# Fitting a minibinder to a histidine phosphatase family protein

How does a small helical protein grip a surface that mixes charge with grease? The site on this target, a histidine phosphatase family protein from a Gammaproteobacteria bacterium, sets acidic side chains and an arginine among prolines, leucines and aromatic rings. A binder has to cover the nonpolar parts while compensating any polar groups it takes away from water.

Target sequence: MKTLTLVRHGKSSWDDANLADFDRPLASRGLRDAPRMAKRFARKNKKPDVIISSPAERAAHTARIFLEELGLDEQRLVLEPDIYEASWGTLLEIVRGLNDSWSSVVLVGHNPGFTSLASALTENAPANIPTSGIAVIRLPVEQWRMVRDNMNAELDFDYPKNPHPK

Starting binder, 78 residues: MPLTGPTDRAARRQSRVLQRYFLRLRRRPGVSGREAMRLLKADYRNAARYMVRRGDGDEAALRAFFDEEFERFRREHQ

All structures and effects on binding described here are computed, not measured in a laboratory. The binder meets the target through two helices and a loop between them. Each mutant is built on, and compared with, the best design so far, called the incumbent.

## Arg20Ile and Arg54Glu

In the binder's first helix, Arg20 lies against target Phe22 and forms a salt bridge with Asp23. In the second, Arg54 pairs with target Glu80. Does replacing both gain or lose predicted affinity?

It loses affinity, and the mutant cannot be placed reliably. Isoleucine cannot form a salt bridge, and glutamate may repel Glu80, but either mutation could be responsible.

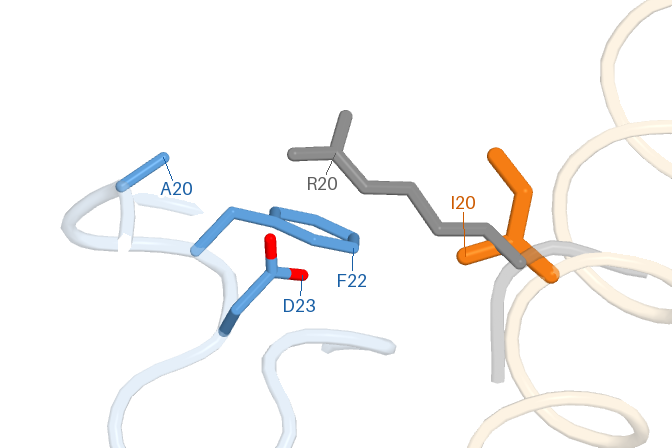
Arg20Ile beside target Ala20, Phe22 and Asp23, with the old side chain gray, the new one orange and target residues blue. Each close-up shows one of several predicted models, with close polar atoms joined by dashes; the discussion ignores those that don't recur across predictions.

## Tyr21Arg

The binder's Tyr21, in the first helix, rests on target Ala60, Arg64 and Leu79 and hydrogen-bonds to Arg64. Is the arginine mutant predicted to be the better binder?

No, it is comparable, and the incumbent stays. Its pose is uncertain, so no contacts can explain the tie.

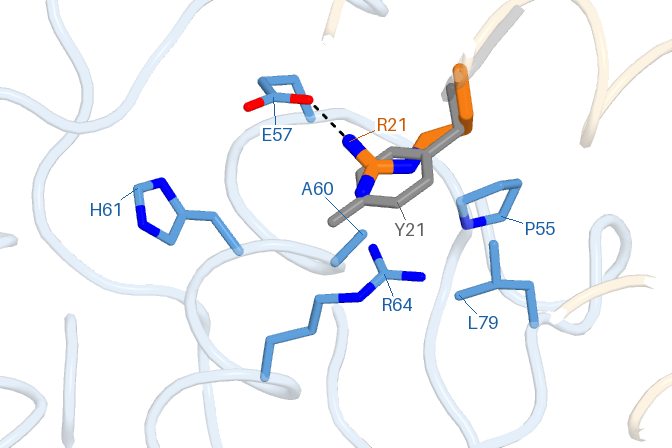
Tyr21Arg among target Glu57, Ala60, Arg64 and Leu79.

## Arg13Tyr and Arg24Lys

Along the same helix, Arg13 covers target Pro81 and pairs with Asp82, while Arg24 lies against target Asp23 and Glu57. Is this mutant's predicted binding better, worse or tied?

Worse, with no dependable pose. Lysine keeps its position positive whereas tyrosine gives up a salt bridge, which makes Arg13Tyr the likelier suspect, though neither is tested alone.

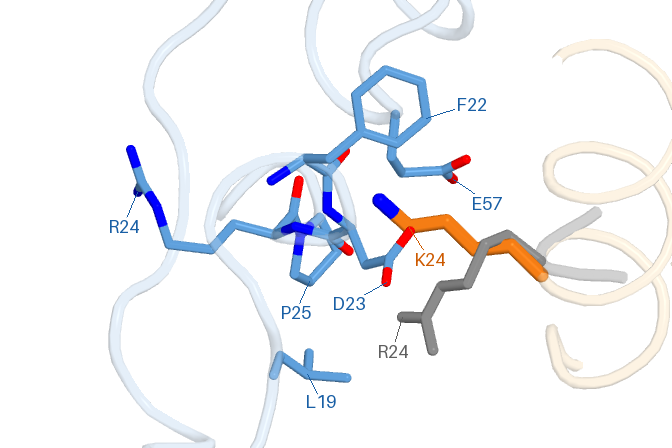
Arg24Lys, overlaid on the incumbent's pose, near target Asp23 and Glu57.

## Arg24Met

Here only the binder's Arg24 changes, the neighbor of target Asp23 and Glu57. True or false: the mutant is predicted to bind less tightly?

False; binding is roughly equal, and the incumbent stays. Methionine keeps the contact with Asp23 but not with Glu57. Arg24 forms no salt bridge, which may be why its charge is dispensable.

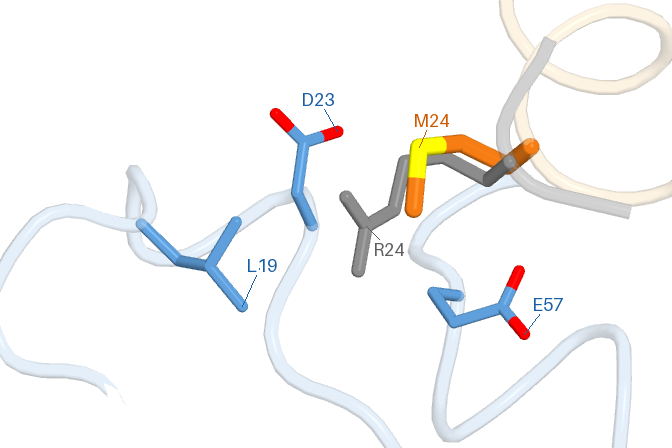
Arg24Met with target Leu19, Asp23 and Glu57.

## Asp43Val

Asp43, in the binder's second helix, forms a salt bridge with target Arg64. In which direction does valine shift predicted affinity?

Neither, to any clear degree, so it is not kept. Valine only grazes target Leu77. The binder also loses hydrogen bonds from Tyr21 to Arg64 and from Asn46 to the Glu74 backbone, and its Arg28 comes near the like-charged Arg64. The contacts do not explain why all this costs so little.

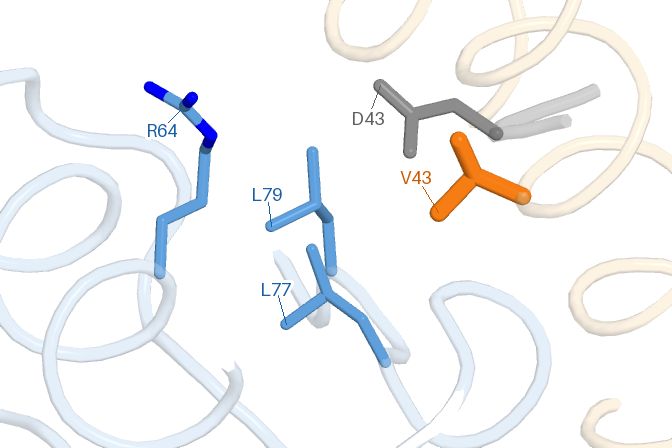
Asp43Val near target Arg64, Leu77 and Leu79.

## Arg28Glu

From the binder's loop, Arg28 pairs with target Glu57 and both touches and hydrogen-bonds to His61. Is modelled binding worse or better with glutamate?

Worse, and no trustworthy pose emerges. Reversing the charge probably turns attraction to Glu57 into repulsion.

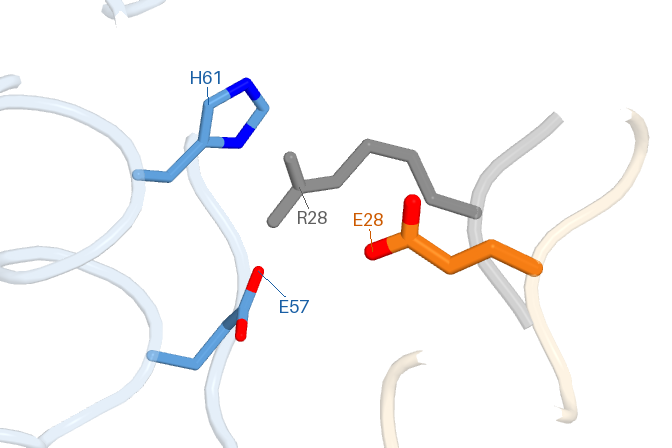
Arg28Glu with target Glu57 and His61.

## Tyr21Arg and Arg24Ala

The binder's Tyr21 sits on target Ala60, Arg64 and Leu79, and Arg24, one turn along, meets Asp23 and Glu57. Does changing the two together gain or lose predicted affinity?

It gains affinity, and this mutant becomes the incumbent. Arg21 forms a salt bridge with Glu57 and rests on Ala60, despite the nearby positive charge of target Arg64. Ala24 only brushes Glu57. Since Tyr21Arg alone is a tie, shrinking residue 24 may give Arg21 room to reach the acid, although Arg24Ala could also help by itself.

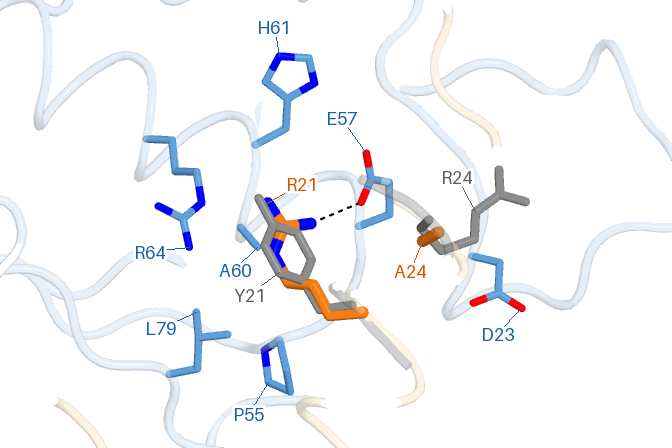
Tyr21Arg and Arg24Ala near target Asp23, Glu57, Ala60 and Arg64.

## Gln14Phe

Gln14, in the binder's first helix, hydrogen-bonds to the backbone of target Leu79 and touches Pro81. Is the phenylalanine mutant predicted to be the better binder?

Yes, by a wide margin, and it takes over as incumbent. The ring lies against Glu80 and Pro81. Aromatic rings stack well on proline, and burying this surface probably outweighs a hydrogen bond that water could also supply.

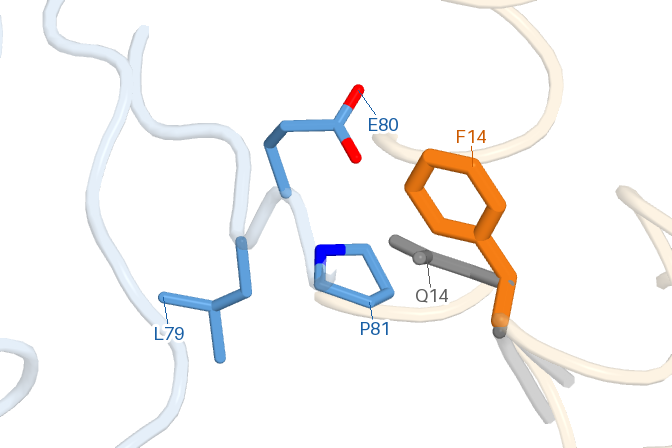
Gln14Phe against target Leu79, Glu80 and Pro81.

## Arg21Trp and Leu25Arg

The binder's Arg21 now pairs with target Glu57 and touches Ala60 and Leu79, while Leu25, a turn away, just reaches Glu57. Is the prediction for this pair better, worse or a tie?

Much worse. Tryptophan covers target Ala60, Arg64 and Leu79 but has no salt bridge to Glu57, and Arg25 lands near the like-charged Arg64. A bridge from binder Arg27 to target Asp23 also disappears. Poorer charge matching is a plausible cause, with the blame not separable between the mutations.

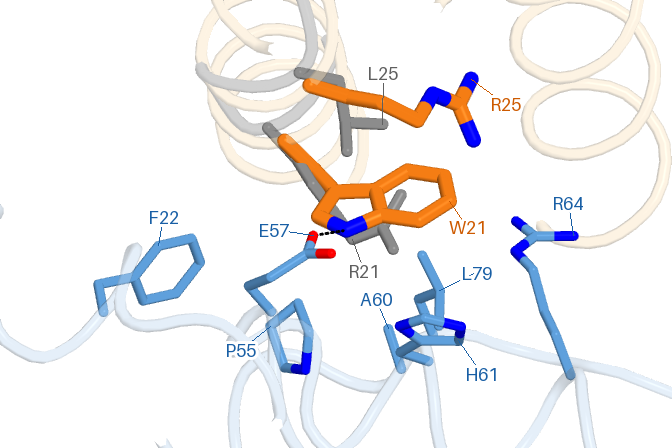
Arg21Trp and Leu25Arg near target Glu57, Ala60, Arg64 and Leu79.

## Leu18Gln and Arg20Glu

In the binder's first helix, Leu18 contacts target Leu79, and Arg20 contacts Phe22 while pairing with Asp23. True or false: this mutant is expected to bind less tightly?

True, far less tightly. Gln18 still meets Leu79 and Glu20 still meets Phe22, but the salt bridge is gone. A polar amide against leucine and an acid near Asp23 could each do harm.

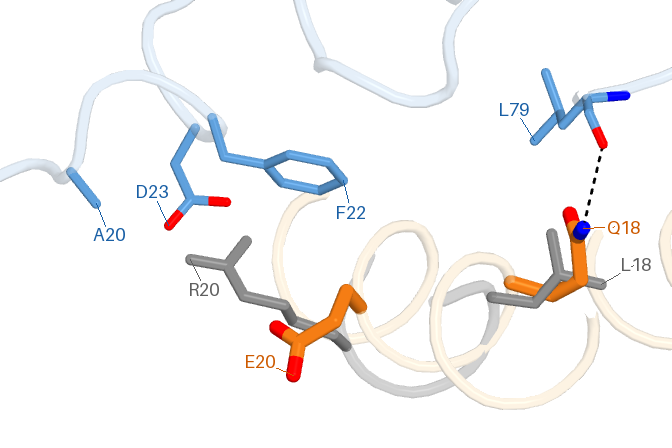
Leu18Gln and Arg20Glu with target Phe22, Asp23 and Leu79.

## Arg13Glu

The binder's Arg13 lies over target Pro81 and pairs with Asp82. Which way does glutamate move predicted affinity?

Sharply downward. Glu13 makes no lasting contact with the target, and added contacts from binder Phe14 to target Leu79 and binder Arg21 to target Pro55 do not compensate. This single mutation suggests that a long, positive side chain suits the spot beside Asp82.

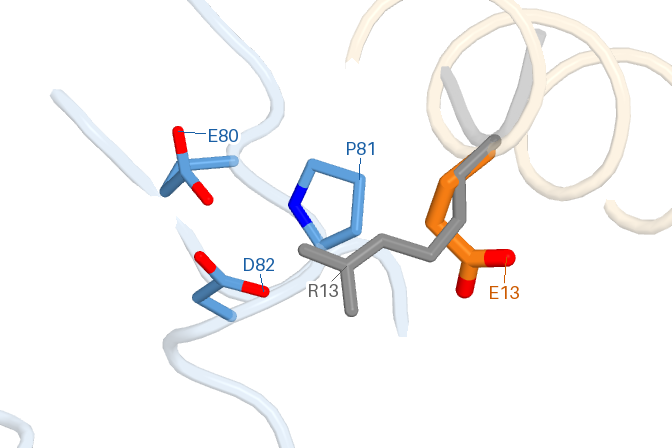
Arg13Glu near target Glu80, Pro81 and Asp82.

## Arg13Leu and Arg28Phe

These two binder arginines form salt bridges, Arg13 with target Asp82 and Arg28 with target Glu57. Is computed binding worse or better with nonpolar replacements?

Far worse, and the mutant's placement is unreliable. Neither new side chain can pair with an acid, a likely reason that agrees with the glutamate mutants at both positions. How the loss divides between them is unknown.

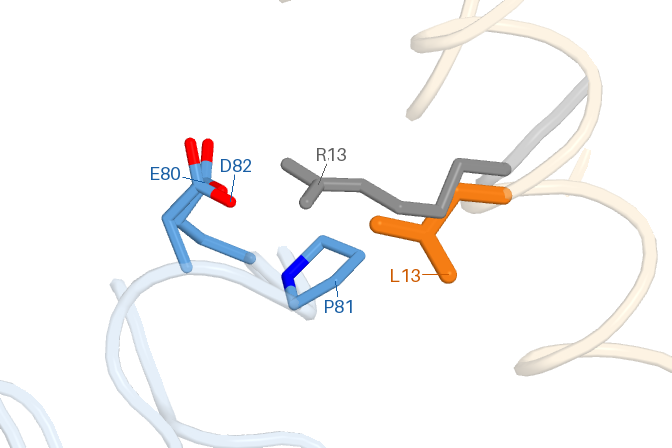
Arg13Leu near target Glu80, Pro81 and Asp82.

## Tyr50Phe

Tyr50, in the binder's second helix, nestles against target Ile52, Val78 and Trp102 and hydrogen-bonds to Glu80. Does removing its hydroxyl gain or lose predicted affinity?

It loses a great deal. Phenylalanine keeps all three nonpolar contacts, and binder Arg13 even adds a hydrogen bond to the target's Pro81 backbone. The missing bond to Glu80 is the likely cause, since a partly covered carboxylate is costly to leave without a donor.

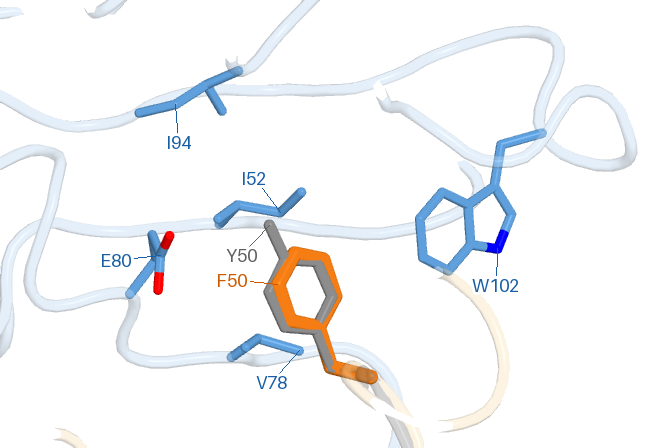
Tyr50Phe among target Ile52, Val78, Glu80 and Trp102.

## Arg53Ala and Arg54Glu

Further along that helix, Arg53 lies on target Asn99 and Trp102 and makes a backbone hydrogen bond with Asn99, while Arg54 pairs with target Glu80. Is this mutant predicted to be the better binder?

No, it is far worse. Ala53 scarcely reaches Asn99, Glu54 only skims the target's Gly97, Leu98, Asn99 and Trp102, and binder Phe14 shifts from Glu80 toward Leu79. Lost packing and an acid brought near Glu80 may both contribute.

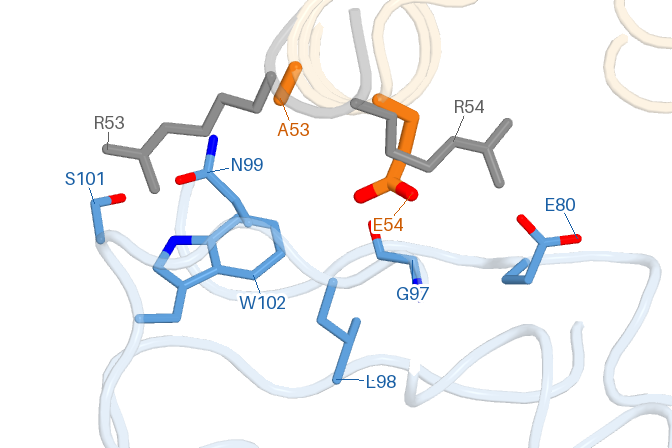
Arg53Ala and Arg54Glu near target Glu80, Asn99 and Trp102.

## Arg49Glu

In the incumbent, Arg49 of the second helix makes only glancing contact with target Gln75. Is predicted binding with glutamate better, worse or tied?

Better, and the mutation is kept. Glu49 itself has no persistent target contact. Elsewhere, binder Arg13 gains a hydrogen bond to the Pro81 backbone, Arg53 gains one to Ser101, and Arg21 trades Ala60 for Pro55. Salt bridges from binder Arg27 to Asp23 and Arg54 to Glu80 are lost. The benefit seems indirect, perhaps from easing repulsion along an arginine-rich helix, but the contacts do not settle it.

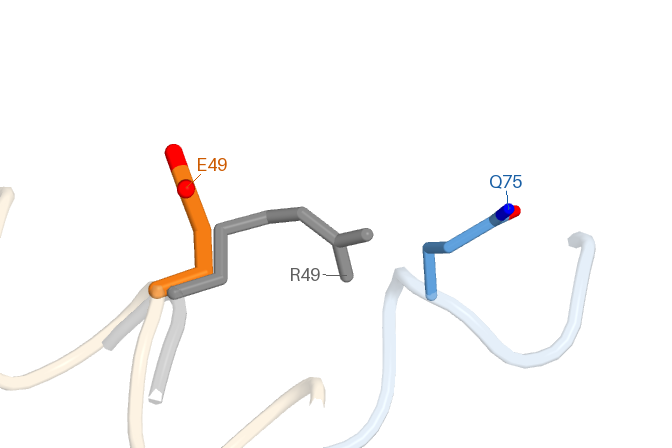
Arg49Glu near target Gln75.

## The resulting design

The best design overall carries Gln14Phe, Tyr21Arg, Arg24Ala and Arg49Glu. It is predicted to bind far better than the starting design, and its interface is modelled with confidence.

Final sequence: MPLTGPTDRAARRFSRVLQRRFLALRRRPGVSGREAMRLLKADYRNAAEYMVRRGDGDEAALRAFFDEEFERFRREHQ

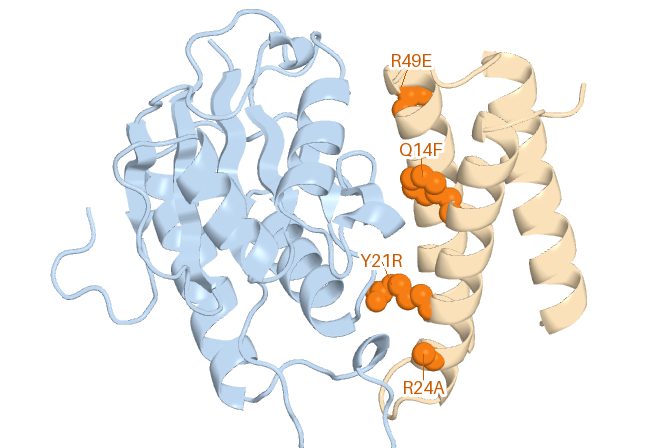
The final complex, with the target pale blue, the binder pale orange and the side chains that differ from the start as orange spheres.

## What this target wants from a binder

The predictions favor positive side chains facing the target's acids. The clearest cases are binder Arg13 at Asp82 and Arg28 at Glu57. Arg20 at Asp23, and Arg21 at Glu57 with a small residue at 24, have support only from paired mutations.

They also favor two aromatic rings: phenylalanine at binder position 14 on target Pro81, and tyrosine at 50, whose hydroxyl bonds to Glu80. Binder Val17 and Leu18 supply nonpolar packing, Asn46 bonds to the target backbone, and Arg53 and Arg54 hold the stretch from target Ile94 to Trp102, though none of these is tested alone. Position 43 tolerates valine, and the peripheral position 49 does better with glutamate than arginine.

The changes to avoid, on these predictions, are acids at binder positions 13 and 28, probably also at 20 and 54, nonpolar replacements for the arginines at 13 and 28 together, and loss of the Tyr50 hydroxyl.